Biochemist: The target is the FeS cluster biogenesis domain-containing protein from Candidatus Bathyarchaeota archaeon, and the binder is a 93-residue minibinder.
Target sequence: MVEVNLTARALERLKEKGFKTFKLEVVEETYEWTPCCGIGDACVTVPRVKVKGGEGGLEDVKFHVEGVTIYVEPKLLSMVEGGLTIDVNEFGELDFKGLRLNPSFTIRNY
Starting binder sequence: GYRLRIEKKKDNSIFLKAIDKLPLPKNMRELLKVIVTSIAKANDFKRLELIISKEEKKKYLVEIYLYDKNGDEREMPFYLEYDDGVWIPRPAN

Predicted structure:
């Protein structure tokens, strides 16, 4: 069973934002550009964890931690290695530790 | 800034471990490893250099240089800009 933990900083930040019940999901975002000097077209897909206020769906897994209810998308749970810890990063934003978030990159040589 | 170098026929695991030791955020290091691996797989080269320069708290310049056996250079510069939990590659130039 996956453990989900909140640091004291994360709990405080969630309370400031009014999130007592929320869902975590993963979304893949794609960025394209053409590098100079003939290397080819680059396409990067970067996974992003999104926080959505409110309850999750029937397929989501529910956790109760420090008075907070957290729904986690099954796809995101499959990316957890050893446990999910919600903390705050150096920019004051929520940080999700213990996730194996794998970006993908392709380049087409013409 | 940081500078890493790989020759084409060397074990890539050493280079990837070197990226993981850089004092950079984990999600940036994972992105760099994927980008470098993909470029190395898709291109012929004798030497690849990775140069990373911090320009601002949320903005890094990444330069990838490929050198062929004749010494001819190809360059792939791009920015990594931080936006709400992710480092986004953007064109440089």
């Amino acid at each position: 069973m996956v453990e989900v933990n909140l640091t004291a900083r994360a709990l405080e930040r969630l309370k400031e934002k009014g999130f007592k019940t929320f869902k975590l999901e993963v979304v893949e975002e794609t960025y394209e550009w053409t590098p100079c000097c003939g290397i080819g077209d680059a396409c990067v897909t970067v996974p992003r964890v999104k926080v959505k206020g409110g309850e999750g769906g029937l397929e989501d897994v529910k956790f109760h931690v420090e008075g907070v209810t957290i729904y986690v998308e099954p796809k995101l749970l499959s990316m957890v290695e050893g446990g999910l810890t919600i903390d705050v990063n150096e920019f004051g934003e929520l940080d999700f530790k213990g996730l194996r978030l794998n970006p993908s990159f392709t380049i087409r040589n013409y | 800034g940081y500078r890493l170098r790989i020759e084409k026929k060397k074990d890539n695991s050493i280079f990837l471990k070197a990226i993981d030791k850089l004092p950079l955020p984990k999600n940036m290091r994972e992105l760099l490893k994927v980008i470098v691996t993909s470029i190395a797989k898709a291109n012929d080269f004798k030497r690849l250099e990775l140069i990373i320069s911090k320009e601002e708290k949320k903005k890094y310049l990444v330069e990838i240089y490929l050198y062929d056996k004749n010494g001819d250079e190809r360059e792939m510069p791009f920015y990594l800009e931080y936006d709400d939990g992710v480092w986004i590659p953007r064109p440089a130039n």

Structural biologist: Every structure and every verdict on binding here is computed; none of it has been measured.

Biochemist: The first variant pairs Phe78→Met, in the binder's strand 4, with Asp84→Asn, in the loop after it. Is it an improvement over the parent for binding the target?

Structural biologist: No, it's predicted to be on par, so the starting design remains the parent. Phe78 lies against the target's Trp33; Met78 shifts to the target's Phe105. Asp84 makes a backbone hydrogen bond to the target's Arg48 but sits near Glu93, a like charge. Asn84 removes that clash of charges, yet the hydrogen bond goes too, leaving slight contact with Val49, Glu93 and Leu94. These losses and gains may roughly cancel.

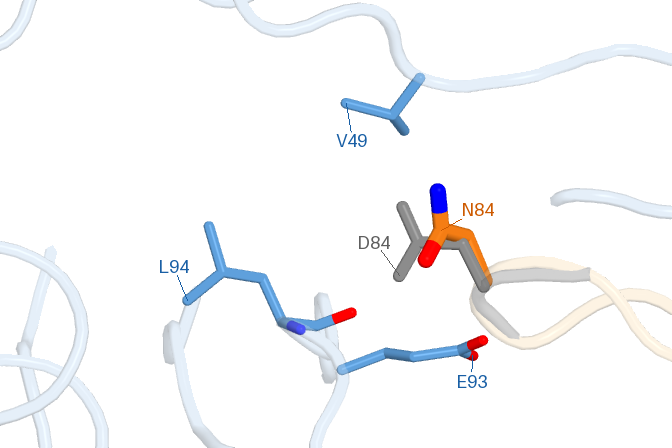
Close-up of Asp84→Asn, with the old binder laid onto the new pose: old side chain gray, new one orange, and the target's Val49, Glu93 and Leu94 blue. These views use one predicted model apiece and draw its polar contacts as dashes; only those that persist from model to model count as bonds in the text.

Biochemist: Next is Pro89→Thr, in the binder's strand 5. Does it favour or disfavour binding to the target?

Structural biologist: It does neither, by prediction, and the parent is unchanged. Pro89 rests against the target's Trp33 and Val44, and Thr89 keeps both contacts. Threonine is also small, and its methyl group can probably still meet those nonpolar neighbours.

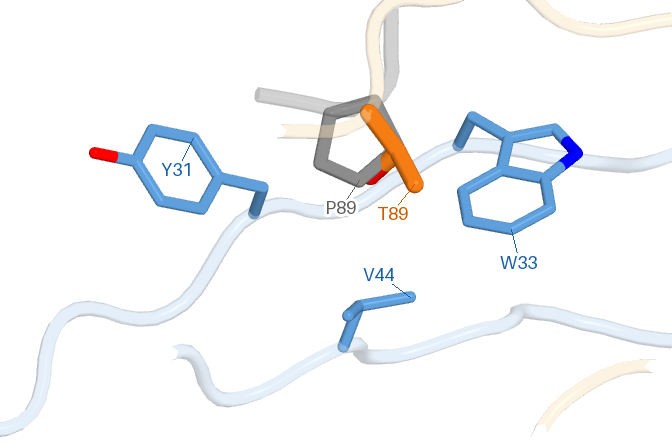
Close-up of Pro89→Thr beside the target's Tyr31, Trp33 and Val44.

Biochemist: Now two strand 4 changes together, Glu75→Ile and Tyr82→Leu. Before I put them on the order sheet, tell me: do they hurt binding to the target?

Structural biologist: Yes, predicted binding suffers, and the parent stays as it was. Tyr82 does two jobs: it hydrogen-bonds to the target's Asn89 and Glu93, and it lies against Phe91. Leu82 keeps only the contact with Phe91. Residue 75 goes from grazing Cys36, Cys37 and Ile39 of the target to sitting against Cys37. A likely reason for the decline is that leucine has no polar group to replace tyrosine's hydroxyl, though the pair doesn't separate the two changes.

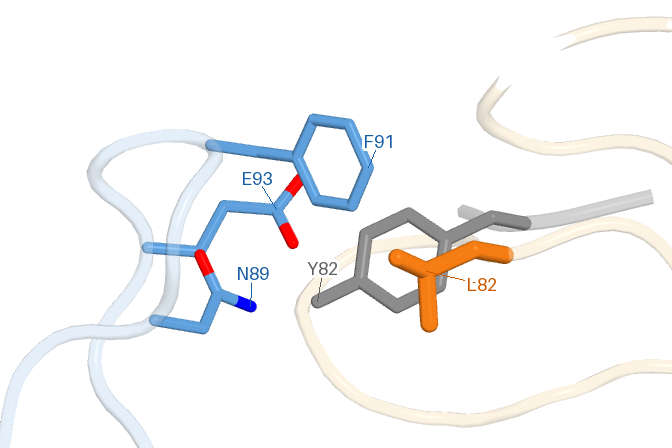
Close-up of Tyr82→Leu with the target's Asn89, Phe91 and Glu93.

Biochemist: Moving to the binder's helix 2: Leu31→Glu with Ile39→Asp. If this variant were adopted, would it be worth keeping for binding purposes?

Structural biologist: No, binding is predicted to decline sharply, and the parent is retained. In the parent, Leu31 lies against the target's Pro103 and Ile39 against its Ile107. With both changed, the model no longer settles on a reliable placement, so there are no new contacts to read. Putting two negative charges where nonpolar side chains met nonpolar partners is the probable cause; how the damage divides between them is unknown.

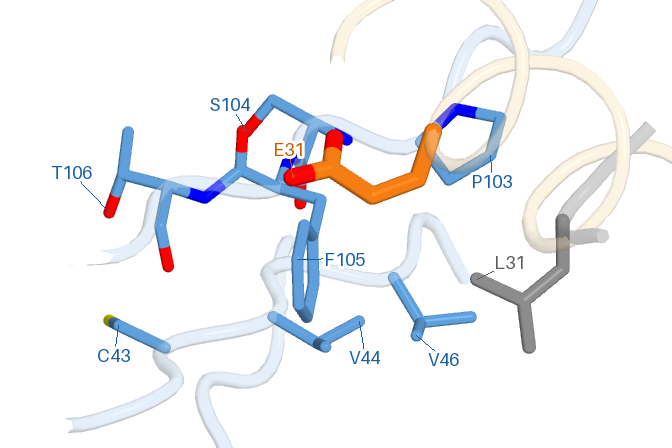
Close-up of Leu31→Glu, with the variant laid onto the earlier design's pose, near the target's Cys43, Val44, Val46, Pro103, Ser104, Phe105 and Thr106.

Biochemist: Staying with helix 2, Ser38→Glu comes together with Ile88→Val in strand 5. Is that variant an improvement over the parent?

Structural biologist: Yes, a predicted improvement, and it becomes the new parent. Ser38 hydrogen-bonds through its side chain to the backbone of the target's Phe105 and also touches that residue. Glu38 gives up the hydrogen bond but still lies against Phe105. At position 88, valine keeps isoleucine's contact with the target's Tyr31. The listed contacts don't account for the gain, and the two changes can't be told apart.

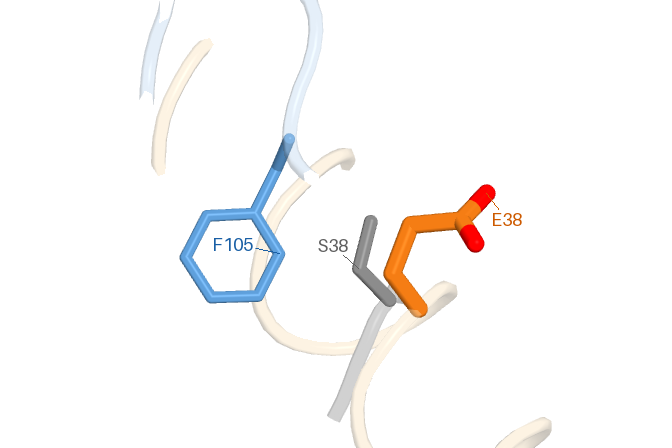
Close-up of Ser38→Glu next to the target's Phe105.

Biochemist: On that new parent, a single change: Val86→Ile in strand 5. Does it favour or disfavour binding to the target?

Structural biologist: It favours binding, by prediction, and is carried forward. Val86 touches the target's Val46 and Arg48; Ile86 stays on Arg48 but loses Val46. Elsewhere, the binder's Lys26 side chain gains a hydrogen bond to the backbone of Leu99, Glu30 comes to rest on Pro103, and Gly85 makes a backbone hydrogen bond to Glu93. The slightly larger side chain may help the binder settle into these contacts, but that is an inference.

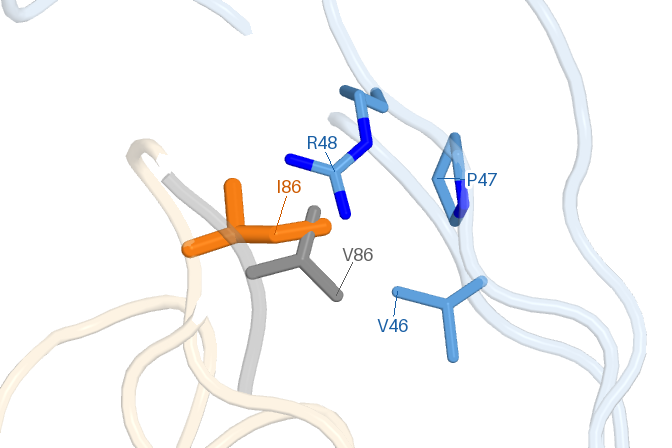
Close-up of Val86→Ile with the target's Val46, Pro47 and Arg48.

Biochemist: Then Arg74→Lys, in strand 4. Before I put it on the order sheet, tell me: does it hurt binding to the target?

Structural biologist: No, it's essentially neutral in the predictions, and the parent doesn't change. Arg74 only grazes the target's Cys37, Gly38 and Ile39, while Lys74 sits more firmly against Ile39. Both residues are long and positively charged, which probably explains why so little changes.

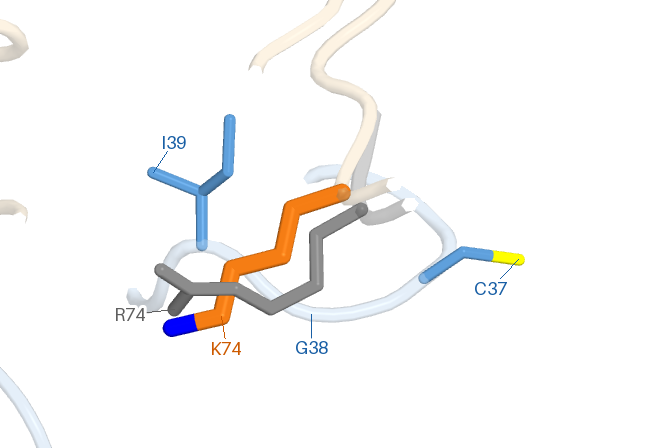
Close-up of Arg74→Lys near the target's Cys37, Gly38 and Ile39.

Biochemist: Two changes to leucine come next: Ile39→Leu in helix 2 and Met76→Leu in strand 4. If adopted, would they be worth keeping for binding purposes?

Structural biologist: Yes, predicted binding improves with them, and this variant is the new parent. In the parent of this trial, the binder's Ile39 lies against the target's Phe105, and Leu39 does the same. Met76 touches Trp33, Pro35, Ile39 and Phe105 of the target; Leu76 keeps all but Ile39. The binder's Leu31 also picks up Val44, while Val34 loses Phe105. Leucine evidently suits this nonpolar area, but the contacts alone don't explain the gain or assign it to either change.

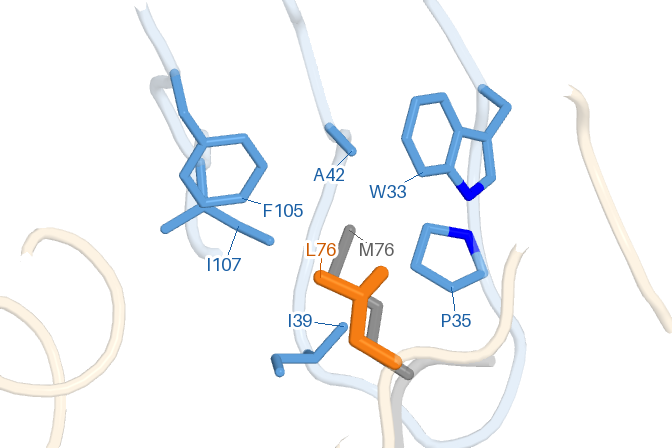
Close-up of Met76→Leu among the target's Trp33, Pro35, Ile39, Ala42, Phe105 and Ile107.

Biochemist: Near the binder's C-terminus, consider Pro91→His. Is it an improvement over the parent?

Structural biologist: No, it's a predicted step backward, and the parent holds. Pro91 lies against the target's Trp33, and so does His91. The binder's Pro77 even gains a backbone hydrogen bond to Trp33. The contacts therefore don't explain the decline; one possibility is that a more polar, more flexible residue suits this spot less well than proline.

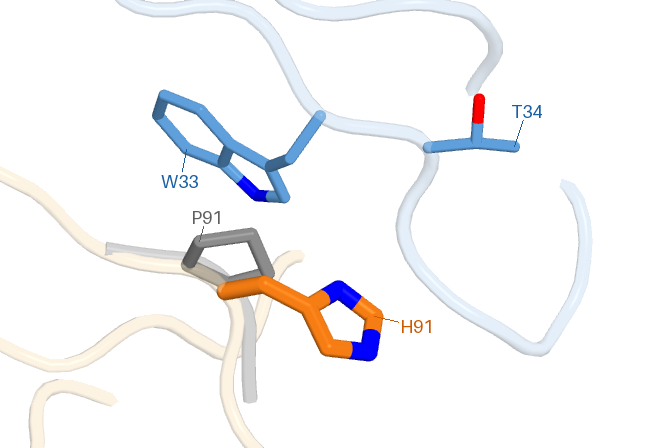
Close-up of Pro91→His with the target's Trp33 and Thr34.

Biochemist: Two methionines now: Ile6→Met in strand 1 and Asn43→Met in the loop after helix 2. Does the pair favour or disfavour binding to the target?

Structural biologist: It favours binding, by prediction, and becomes the parent. Residue 6 has no steady contact with the target before or after. Asn43 has none either, but Met43 reaches the target's Tyr110. The binder's Val34 also regains Phe105, while Glu75 loses Cys37. A nonpolar side chain meeting an aromatic ring is a plausible contributor, although the two changes aren't separated.

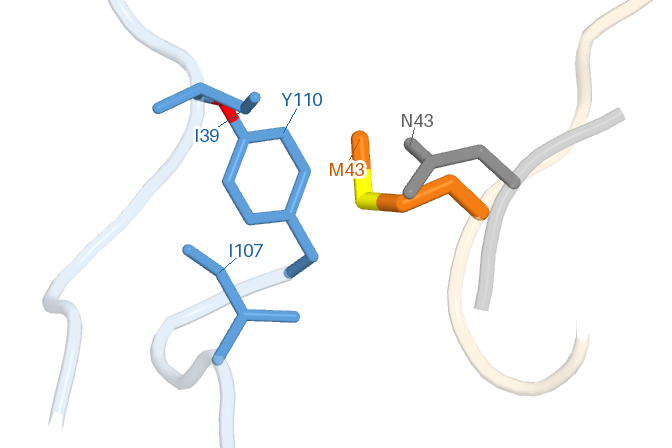
Close-up of Asn43→Met near the target's Ile39, Ile107 and Tyr110.

Biochemist: What about Val34→Ala in helix 2 with Glu75→Ala in strand 4? Before I put them on the order sheet, tell me: do they hurt binding to the target?

Structural biologist: No, the pair is predicted to be essentially neutral, and the parent stays. Val34 lies against the target's Pro103, Ser104 and Phe105; the smaller Ala34 only brushes Pro103 and Phe105. Residue 75 goes from light contact with Pro35, Cys36 and Ile39 to resting on Cys37. Met43 also gains the target's Ile39, which may offset some of what Val34 gives up.

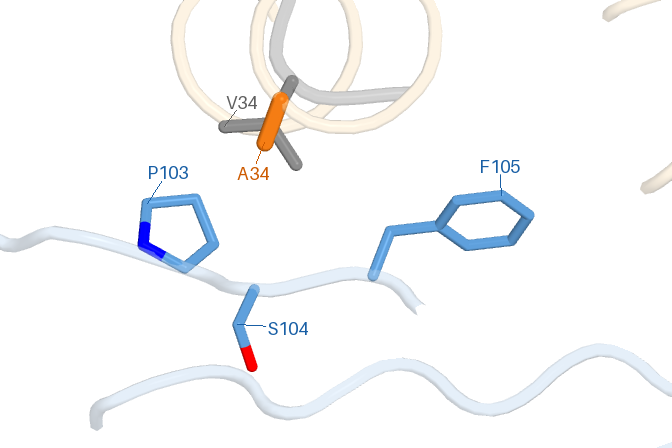
Close-up of Val34→Ala with the target's Pro103, Ser104 and Phe105.

Biochemist: And Glu75→Ala by itself? If adopted, would it be worth keeping for binding purposes?

Structural biologist: Not especially; predicted binding barely changes, and the parent is kept. Glu75 has only light contact with the target's Pro35, Cys36 and Ile39, and Ala75 is much the same, with Cys37 added. Leu76 loses its contact with Trp33, at no visible cost. The glutamate's charge seems to matter little here, presumably because it has no charged partner on the target.

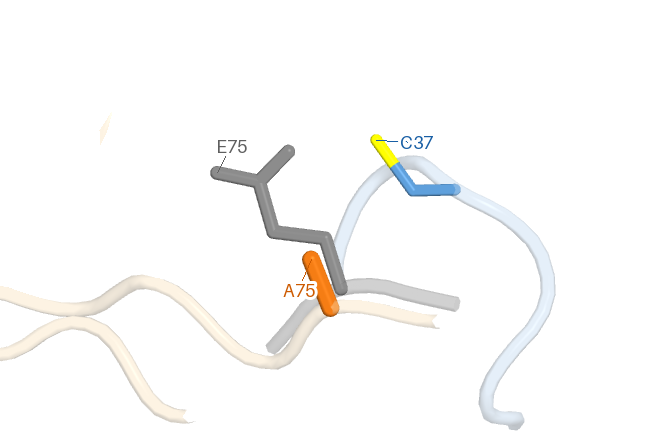
Close-up of Glu75→Ala beside the target's Cys37.

Biochemist: Back to position 31, with Leu31→Ile in helix 2 and Phe78→Pro in strand 4. Is this variant an improvement over the parent?

Structural biologist: No, it's a large step backward in the predictions, and the parent stands. Leu31 lies against the target's Val44 and Pro103, and Phe78 against Trp33. With both changed, the model can't place the complex reliably. Proline commonly disrupts strands, so Pro78 is the likelier culprit, but nothing here isolates it from Ile31.

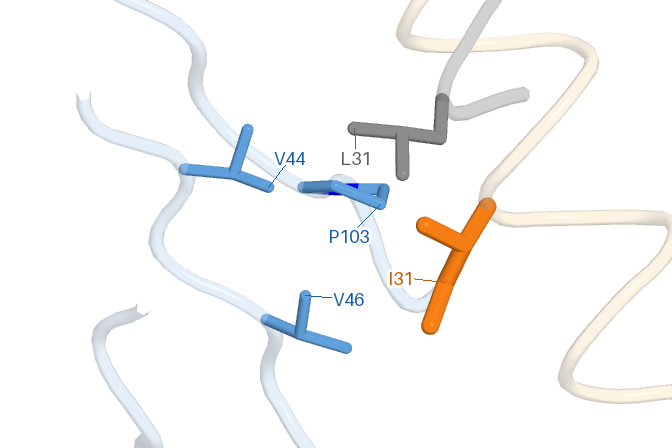
Close-up of Leu31→Ile near the target's Val44, Val46 and Pro103.

Biochemist: In strand 4 again, Glu73→Val joins Glu75→Ala. Does that combination favour or disfavour binding to the target?

Structural biologist: It does neither, as predicted, so the parent is unchanged. Glu73 has no steady contact with the target, and Val73 just grazes Cys37. Ala75 rests on Cys37 where Glu75 had light contact with Pro35, Cys36 and Ile39. Glu75→Ala alone is neutral too, so Val73 adds nothing visible, probably because it sits at the edge of the contact area.

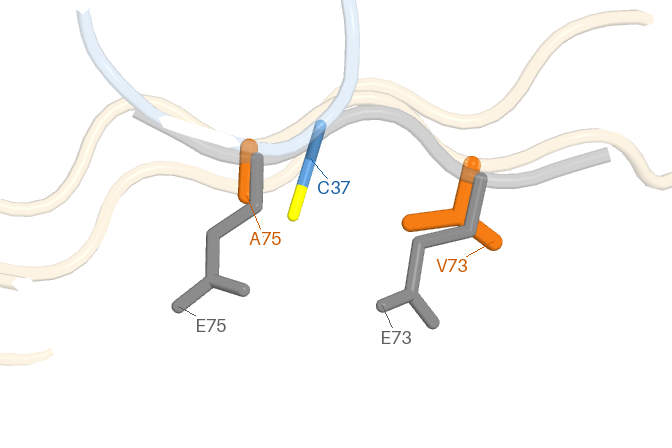
Close-up of Glu75→Ala and Glu73→Val with the target's Cys37.

Biochemist: The same alanine can be paired with Pro77→Asn, also in strand 4. Before I put Glu75→Ala and Pro77→Asn on the order sheet, tell me: do they hurt binding to the target?

Structural biologist: No, they're essentially neutral by prediction, and the parent remains. Ala75 keeps Glu75's light contacts with Pro35, Cys36 and Ile39. Pro77 grazes the target's Trp33 and Pro35, and Asn77 grazes only Trp33. With so little contact to begin with, a polar replacement has little to lose.

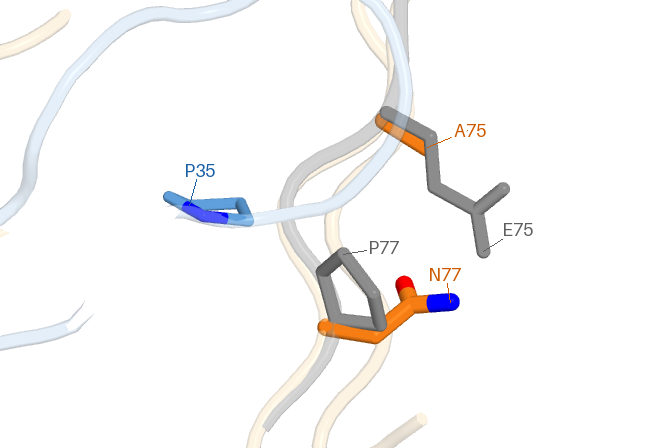
Close-up of Glu75→Ala and Pro77→Asn near the target's Pro35.

Biochemist: Consider Met43→Ser, in the loop after helix 2, with Asn93→Thr at the C-terminus. If adopted, would they be worth keeping for binding purposes?

Structural biologist: Not especially; predicted binding barely changes, and the parent is kept. Met43 touches the target's Tyr110, but Ser43 has no steady contact. Asn93 grazes Cys36, and Thr93 doesn't. Val34 loses Phe105 as well. The contact with Tyr110 may therefore be worth less than it looks, though a joint change can't settle that.

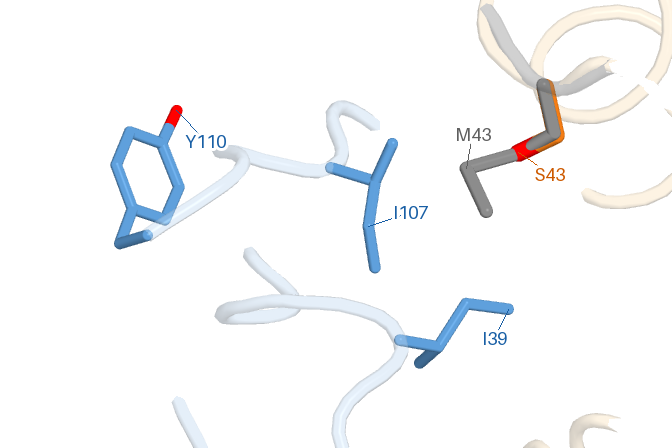
Close-up of Met43→Ser with the target's Ile39, Ile107 and Tyr110.

Biochemist: Which design ends up best, and how does it compare with the start?

Structural biologist: The Ile6→Met, Asn43→Met variant, which also carries Ser38→Glu, Ile88→Val, Val86→Ile, Ile39→Leu and Met76→Leu. It is predicted to bind far better than the starting design.
Final binder sequence: GYRLRMEKKKDNSIFLKAIDKLPLPKNMRELLKVIVTELAKAMDFKRLELIISKEEKKKYLVEIYLYDKNGDERELPFYLEYDDGIWVPRPAN

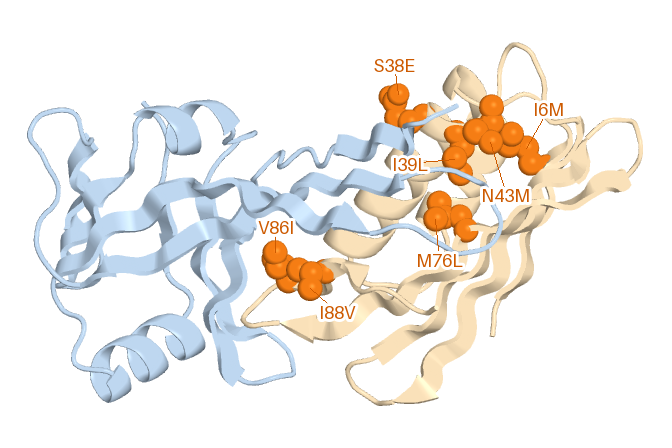
The whole final complex, with the target pale blue, the binder pale orange, and the side chains that differ from the start shown as orange spheres.

Biochemist: So what does this target want from a binder?

Structural biologist: The predictions favor a nonpolar helix 2 face against Val44, Pro103 and Phe105. Leucine serves at 31 and 39, and acidic residues there are best avoided, though they were only tried together. Position 34 tolerates alanine, and 38 accepts glutamate.

On the strands, leucine works at 76 and an aromatic at 78, facing Trp33. Methionine at 78 was tolerated alongside Asp84→Asn; proline there is a risk, though Leu31→Ile came with it. Tyrosine at 82 pairs ring contact with hydrogen bonds, and leucine looks like a poor substitute, with the doubt that Glu75→Ile accompanied it. Isoleucine is favored at 86 and proline over histidine at 91, both from single changes. Position 89 takes proline or threonine.

Asp83 forms a salt bridge with the target's Arg48, and Trp87 lies against Phe91. Neither was varied, so keeping them is sensible but untested. Positions 73, 74, 75 and 77 look forgiving of the replacements tried, except that isoleucine at 75 remains unresolved. The benefit of methionine at 43 is uncertain too.